# Minibinder design review: bacterial S-adenosylmethionine decarboxylase proenzyme

The target is bacterial S-adenosylmethionine decarboxylase proenzyme.

Target sequence: MNGLGLHILMEFHECSIDILDKLDTLEETMNEAAMVAGATIIKSIFHQFAPQGVTGVVVIAESHLAIHTWPEHGYAAVDFFTCNAEMNYQMSYQLIAEALRSNKHSYKSIERGLITNSRKQLNEL

Starting binder: NLEEIERNRKEFAAFLKEVIEALQDRLDEIEGDSKYGNFPYLARAELLKDLIEDYEAQLEALAAASQ

Folding the sequences together gives this model.
């Protein structure tokens, strides 16, 4: 990893509409997703919108996870931010896909905070 | 409807403020730790600063759009 952190953008389509509107279930799912990746959870913040939709953040030692749901579209977007590229975010992705009952999902990773000489000196010397 | 959209906007702004506060609290904890100079803690702090800035920008954009 050449930057300060990694941003995993996860897309979940064709999810269970009922699940995407259940704050308690989504909070539990996201906490479990963080734990299976090896993260230490600090706190979670979730909010239920009217008429539907949930937004939430799980703060972890390595940064945080975020979820936004659109039950009307059967869609959820998940962000996994970490300064530890060795975290098993792939296991988190699989767990979330199963919990949301998503039939169409994908992810990609983006490096954040690309810093050249000063960071590479700390890592490479 | 317009009333629901405006209520959701205010609720999202409040949510963003709560997230920013939580990330700032974590950043303060990291920067106060005796291990702060180590790579894992330094990387955590800098990533958090970057993300806080992103959330603050969203909050500002949301406030500007309300007027």
């Amino acid at each position: 990893m050449n930057g300060l952190g990694l941003h995993i953008l996860m897309e979940f389509h064709e999810c269970s509409i009922d699940i995407l509107d259940k704050l308690d279930t989504l909070e539990e799912t996201m906490n479990e997703a963080a734990m299976v990746a090896g993260a230490t959870i600090i706190k979670s913040i979730f909010h239920q919108f009217a008429p539907q939709g949930v937004t939430g953040v799980v703060v972890i030692a390595e940064s945080h996870l975020a979820i936004h749901t659109w039950p009307e579209h059967g869609y959820a977007a998940v962000d996994f931010f970490t300064c530890n590229a060795e975290m098993n975010y792939q296991m988190s992705y699989q767990l979330i896909a199963e919990a949301l009952r998503s039939n169409k999902h994908s992810y990609k990773s983006i490096e954040r905070g690309l810093i050249t000489n000063s960071r590479k000196q700390l890592n490479e010397l | 409807n317009l009333e629901e959209i405006e209520r959701n906007r205010k609720e999202f702004a409040a949510f963003l403020k709560e997230v920013i506060e939580a990330l700032q609290d974590r950043l303060d904890e990291i920067e106060g730790d005796s291990k702060y100079g180590n790579f894992p803690y330094l990387a955590r702090a800098e990533l958090l600063k970057d993300l806080i800035e992103d959330y603050e920008a969203q909050l500002e954009a949301l406030a500007a759009a309300s007027q």

All structures here are predicted, and each binding outcome is computed from them rather than measured.

## 1. Binder position 23

The Leu23 to His mutant scores far below the starting design, which remains the incumbent. Leu23, in the binder's first helix, rests against target Val59 and His64. The mutant cannot be placed reliably, so its contacts are unknown. A polar ring may be hard to accommodate here with the present neighbors.

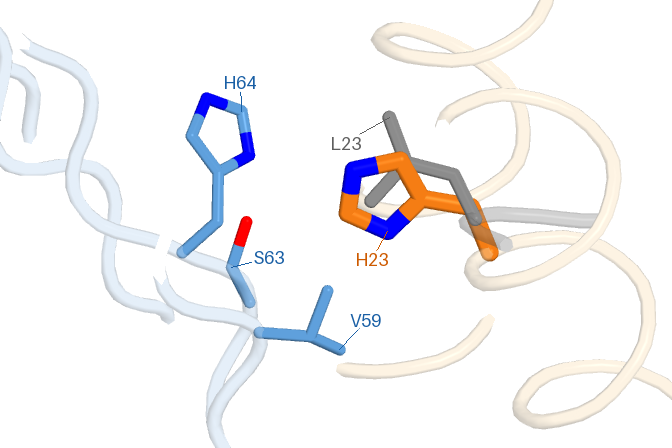
Leu23 to His, with the old side chain in gray, the new one in orange, and target Val59, Ser63 and His64 in blue. Here and below, any dashes link polar atoms that lie close in one sampled model; a bond that most other predictions lack is treated as absent in the text.

## 2. Binder positions 4, 23 and 42

Swapping Glu4 to Gln, Leu23 to Pro and Leu42 to Ile is expected to reduce affinity sharply. In the incumbent, Glu4 meets target Ala50 and Pro51, while Leu42 has no lasting contact. No dependable binding geometry emerges for the mutant. Pro23 is the likeliest cause, since proline disrupts helical hydrogen bonding, but its effect is not isolated.

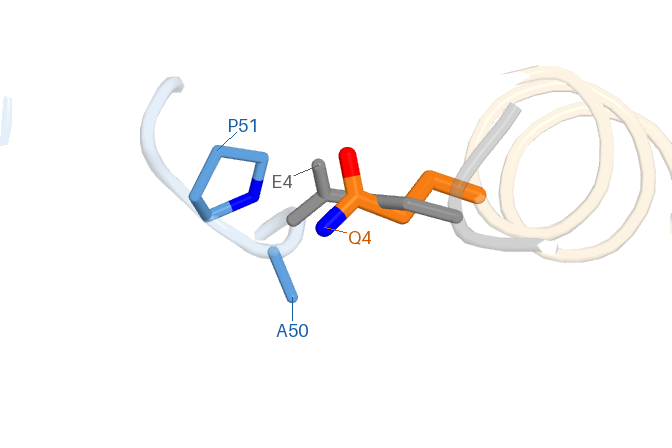
Glu4 to Gln, shown with target Ala50 and Pro51.

## 3. Binder positions 8, 39, 44 and 51

With Asn8 to Val, Phe39 to Asn, Arg44 to Ile and Leu51 to Trp, the mutant scores below the incumbent. Val8 still touches target Phe49 but cannot make asparagine's hydrogen bond to the target's Ala50 backbone. In the second helix, Ile44 and Trp51 both add contact with target Ser63, and position 39 stays off the interface.

Meanwhile, Phe15 loses target Val57 and Leu47 loses target Thr82. The missing hydrogen bond or crowding by tryptophan could outweigh the added packing.

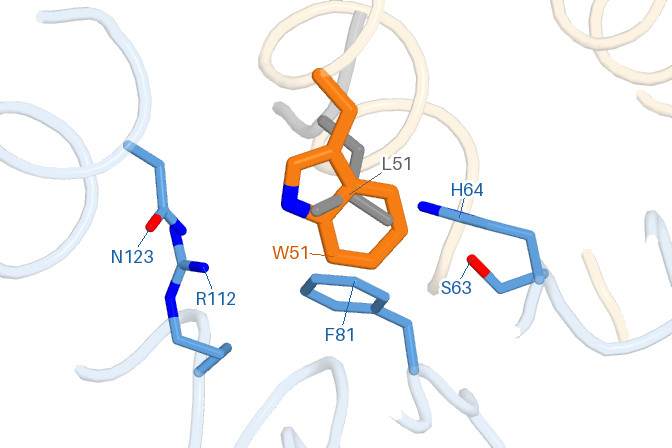
Leu51 to Trp, with target residues including Ser63, His64 and Phe81.

## 4. Binder positions 1, 26 and 39

Asn1 to Ser, Arg26 to His and Phe39 to Pro leave predicted affinity about unchanged and are not kept. Like arginine, His26 lies against target Ile42 and Ala61 and hydrogen-bonds to the latter's backbone. It also reaches target Val59. Histidine thus seems able to do arginine's job, while positions 1 and 39 engage the target neither before nor after.

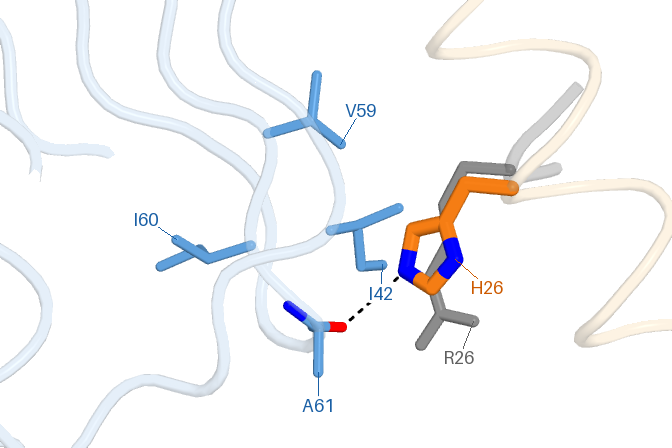
Arg26 to His beside target Ile42, Val59, Ile60 and Ala61.

## 5. Binder position 51

Leu51 to Ser is expected to enhance affinity, and this mutant becomes the incumbent. Leucine sits against target His64 and Phe81, whereas serine only grazes target Ser63 and His64. Elsewhere, Val19 picks up target Ile45 and Phe15 loses target Val57. These contacts do not readily explain the gain, though a small polar residue may suit the target's Ser63 and His64 better than a bulky hydrophobic one.

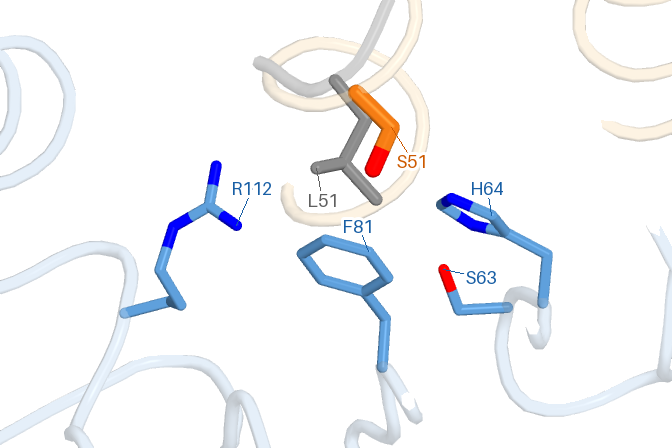
Leu51 to Ser, with target Ser63, His64, Phe81 and Arg112.

## 6. Binder positions 11, 15, 18 and 39

The mutant combining Glu11 to Leu, Phe15 to Ile, Glu18 to Asp and Phe39 to Tyr scores far below the incumbent. It has no reliable placement on the target. In the incumbent, Glu11 hydrogen-bonds to target His47, Phe15 covers target Ile45, His47, Thr55 and Gly56, and Glu18 leans on target Ile45. Removing a polar partner, a broad ring and some reach at once probably undermines the first helix's fit to these strands.

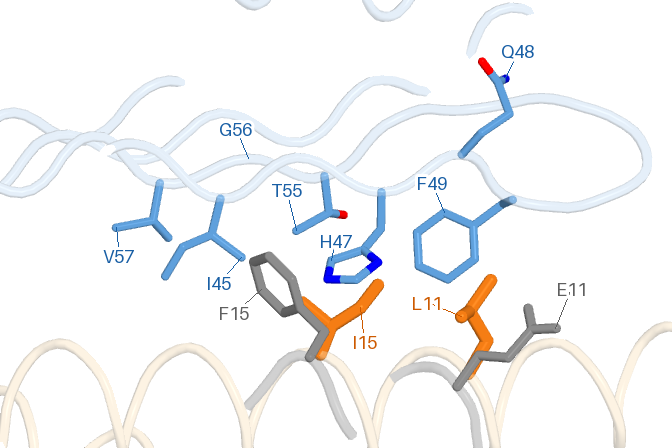
Phe15 to Ile and Glu11 to Leu, with target residues including Ile45, His47, Thr55 and Gly56.

## 7. Binder positions 12, 48 and 50

Together, Phe12 to Tyr, Leu48 to Ala and Asp50 to Met score above the incumbent and are carried forward. Tyr12 keeps the contact with target Phe49 and extends to target Thr55 and His68. Asp50 only brushes target Arg112 by this stage, while Met50 settles against target Phe81, Arg112 and Gly113. Ala48 gives up a marginal contact with target Ser63.

Nearby, Ala43 gains target Cys83, and Leu47 gains target Leu4 and Gly5. Fuller packing by both helices plausibly explains the result, though no one swap can take the credit.

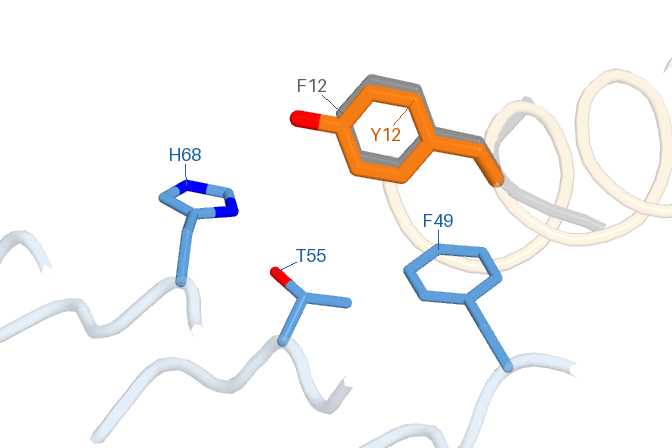
Phe12 to Tyr beside target Phe49, Thr55 and His68.

## 8. Binder position 55

On its own, Tyr55 to Phe is expected to reduce affinity greatly, so the incumbent stands. Tyr55 both touches and hydrogen-bonds to target His64. Without the hydroxyl, Phe55 holds no stable contact and the binder shifts, parting Tyr12 from target His68 and Ala43 from target Cys83. In this background, the hydrogen bond appears to help set the binder's position.

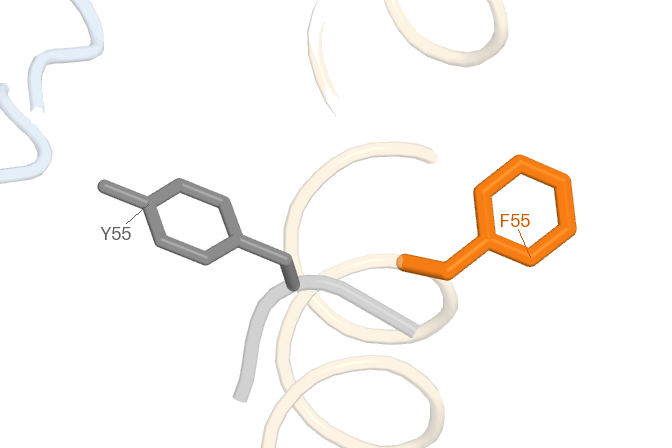
Tyr55 to Phe, with the old binder laid onto the new pose and no target residue near enough to draw.

## 9. Binder positions 4, 26 and 55

Combining Glu4 to Leu, Arg26 to His and Tyr55 to Phe gives a mutant that scores above the incumbent and replaces it. Binder Leu4 touches target Ala50 as glutamate does. His26 preserves the hydrogen bond to the target's Ala61 backbone and adds target Ile42. Phe55 now nestles against target Val57 and His64, and the Leu47 backbone gains a hydrogen bond to target Ser63.

The swap that is costly alone is therefore accommodated in company. Perhaps the change at 4, at 26 or at both favors a position in which the ring can pack without its hydroxyl.

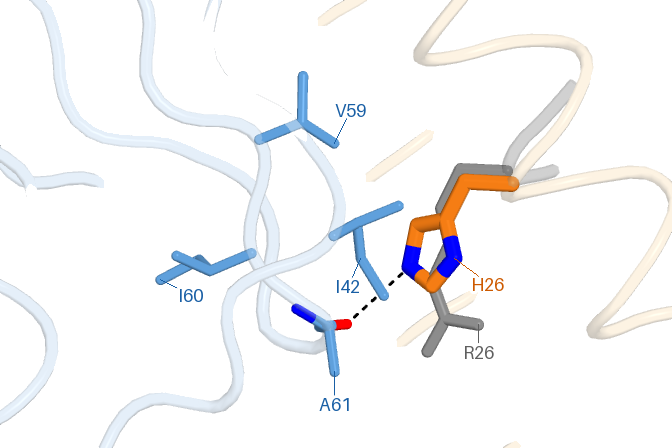
Arg26 to His, shown with target Ile42, Val59, Ile60 and Ala61.

## 10. Binder positions 39, 44 and 47

Phe39 to Glu, Arg44 to Val and Leu47 to Thr are expected to reduce affinity and are dropped. Leu47 fits among target Leu4, Gly5, Ser63, Phe81, Thr82 and Cys83, of which the smaller threonine retains only Phe81 and Cys83. Val44 scarcely reaches target Ala61, and Glu39 loses phenylalanine's contact with target Asn123. Thinner packing at 47 looks like the main cost, although the other swaps may contribute.

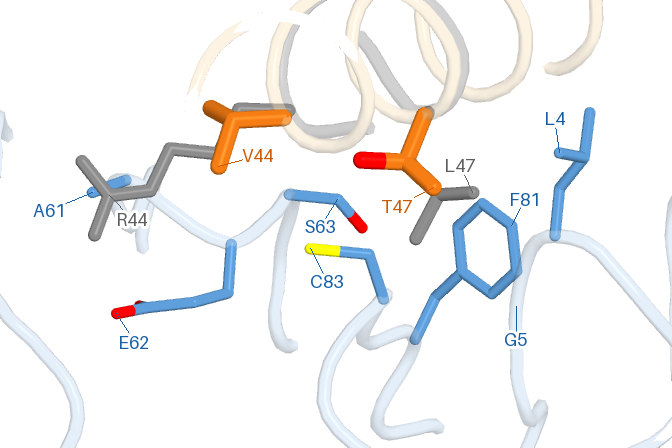
Leu47 to Thr and Arg44 to Val, with target residues including Leu4, Ala61, Phe81 and Cys83.

## 11. Binder position 62

Leu62 to Val scores about level with the incumbent, which stays. Neither side chain makes a sustained contact from this spot late in the second helix, consistent with a neutral swap.

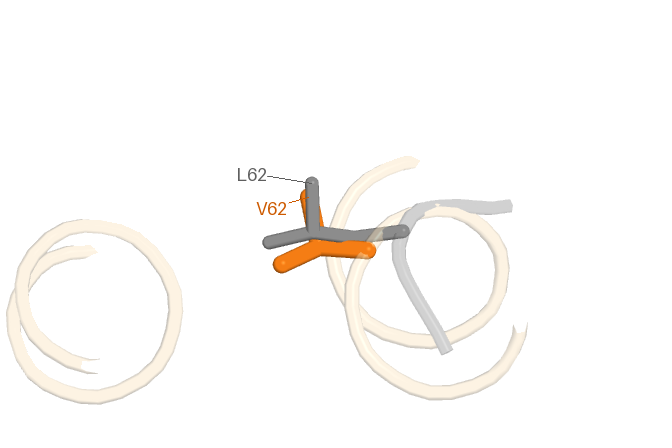
Leu62 to Val, with no target residue close enough to show.

## 12. Binder positions 15, 19 and 39

With Phe15 to Tyr, Val19 to Glu and Phe39 to Ile, the mutant scores far below the incumbent. Its position on the target is uncertain. In the incumbent, Phe15 and Val19 share the hydrophobic target residues Ile45 and Val57. Burying a carboxylate there is probably expensive, and the added hydroxyl at 15 may also fit poorly.

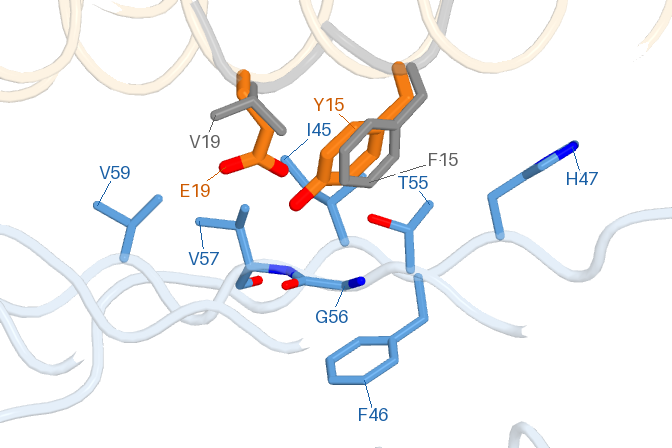
Phe15 to Tyr and Val19 to Glu, laid onto the earlier design's pose, with target residues including Ile45, Val57 and Val59.

## 13. Binder positions 11, 15 and 55

Swapping Glu11 to Ser, Phe15 to His and Phe55 to Asn is expected to reduce affinity steeply. Ser11 maintains the hydrogen bond to target His47. However, His15 loses target Gly56 and Val57 while gaining target Phe46, and Asn55 lets go of target Val57 and His64. Lost hydrophobic cover around the target's Val57 is a reasonable explanation, and the incumbent is retained.

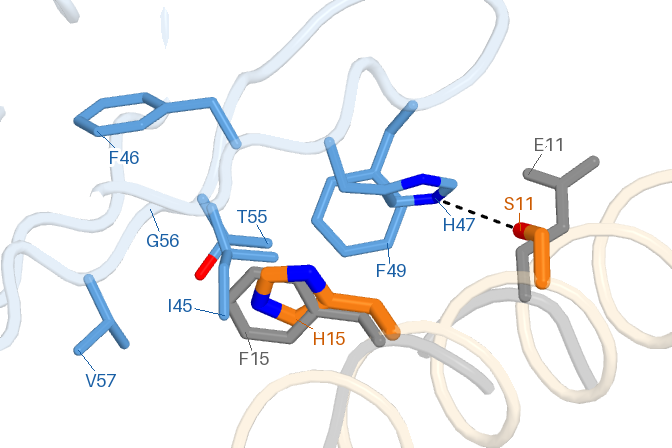
Phe15 to His and Glu11 to Ser, with target residues including Ile45, Phe46, His47 and Val57.

## 14. Binder positions 4, 44, 48 and 51

The mutant carrying Leu4 to Asp, Arg44 to Tyr, Ala48 to Leu and Ser51 to Leu scores far below the incumbent. By now Ser51 hydrogen-bonds to target Ser63 and His64, and leucine trades those bonds for packing against target His64 and Phe81. Asp4 loses target Ala50, Tyr44 adds target Glu62 and Cys83, and position 48 remains marginal. The result agrees with the earlier preference for serine at 51, though the cost may be shared.

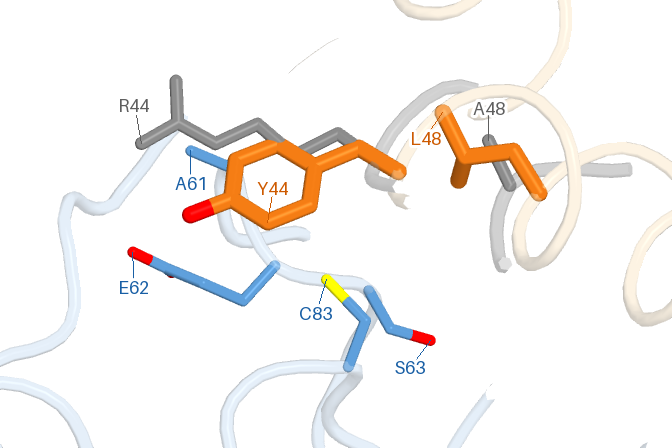
Arg44 to Tyr and Ala48 to Leu beside target Ala61, Glu62, Ser63 and Cys83.

## 15. Binder positions 23, 38, 40 and 58

Leu23 to His, Asn38 to Thr, Pro40 to Glu and Gln58 to Glu are together expected to enhance affinity, and all pass into the incumbent. His23 keeps leucine's contact with target Val59 and adds packing and a hydrogen bond with target His64. The other swaps lie off the interface, which points to His23 without proving it responsible.

Histidine here scores very poorly in the starting design. Ser51 and Phe55 have since changed the surroundings of target His64 and may have made room for a new polar partner.

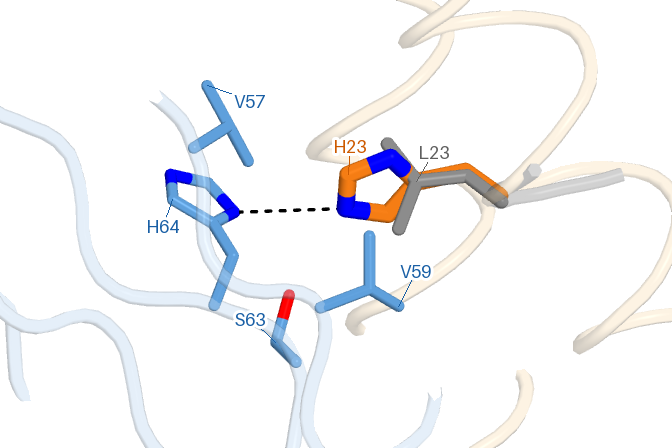
Leu23 to His, with target Val57, Val59, Ser63 and His64.

## 16. Binder positions 2, 14, 44 and 50

A mutant with Leu2 to Asn, Ala14 to Lys, Arg44 to Tyr and Met50 to Asp scores far below the incumbent. Tyr44 still meets target Ala61 but forfeits the salt bridge that Arg44 now makes with target Glu62. Asp50 loses methionine's contact with target Phe81, and Ala43 and Leu47 also shed contacts. Positions 2 and 14 do not engage the target, so a loosened second helix is the likelier cause.

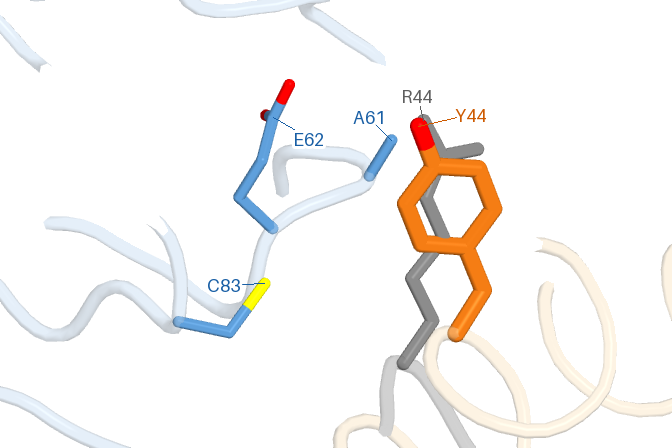
Arg44 to Tyr beside target Ala61, Glu62 and Cys83.

## 17. Binder positions 4, 12, 39 and 40

Leu4 to Asp, Tyr12 to Phe, Phe39 to Ile and Glu40 to Lys are expected to reduce affinity and are not adopted. Asp4 again loses target Ala50, while Phe12 keeps target Phe49 and His68 but loses target Thr55. Ile39 gains target Leu125, and Lys40 has no regular partner. The losses along the first helix may be what tips the balance.

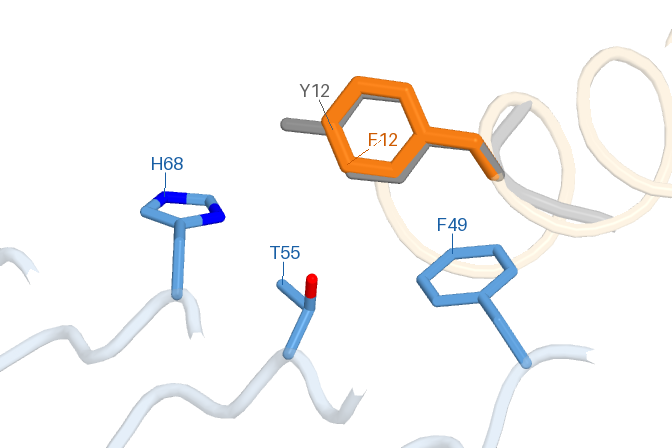
Tyr12 to Phe, with target Phe49, Thr55 and His68.

## What the predictions favor

The best design is mutant 15, which scores far above the start and has a confidently predicted interface. It inherits Ser51 from mutant 5, Tyr12, Ala48 and Met50 from mutant 7, and Leu4, His26 and Phe55 from mutant 9, then adds His23, Thr38, Glu40 and Glu58.

Final binder: NLELIERNRKEYAAFLKEVIEAHQDHLDEIEGDSKYGTFEYLARAELAKMSIEDFEAELEALAAASQ

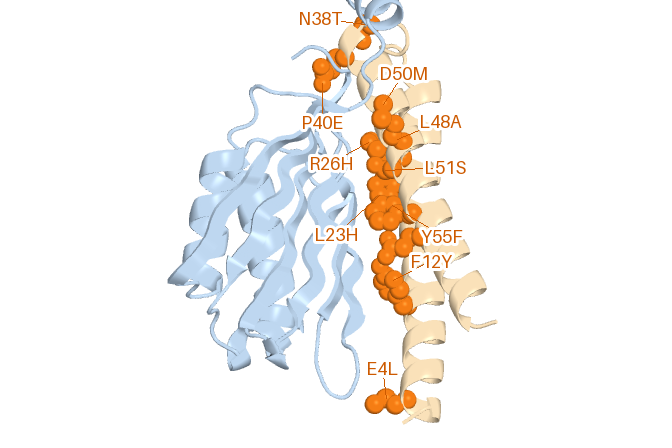
The whole final complex, with the target in pale blue, the binder in pale orange and side chains that differ from the start as orange spheres.

Along the first helix, the predictions favor hydrophobic cover for the target's strands: Phe15 and Val19 over target Ile45 and Val57, and Tyr12 against target Phe49, Thr55 and His68. Hydrogen bonds flank this patch, from Asn8 to the target's Ala50 backbone, Glu11 to target His47, and histidine or arginine at 26 to the target's Ala61 backbone.

Along the second helix, they favor nonpolar side chains with enough reach, Leu47 and Met50, around target Phe81, with the positive Arg44 beside target Glu62. Around target His64, the preferred arrangement is a small polar Ser51, a hydrogen-bonding His23 and an aromatic ring at 55. These positions are best judged in context, since His23 and Phe55 each score poorly as lone swaps in earlier backgrounds.

The predictions disfavor bulk at 51. On the weaker evidence of combined swaps, they also argue against proline at 23, acidic residues at 4, 19 or 50, replacing Phe15 or Arg44, and small polar residues at 47 or 55.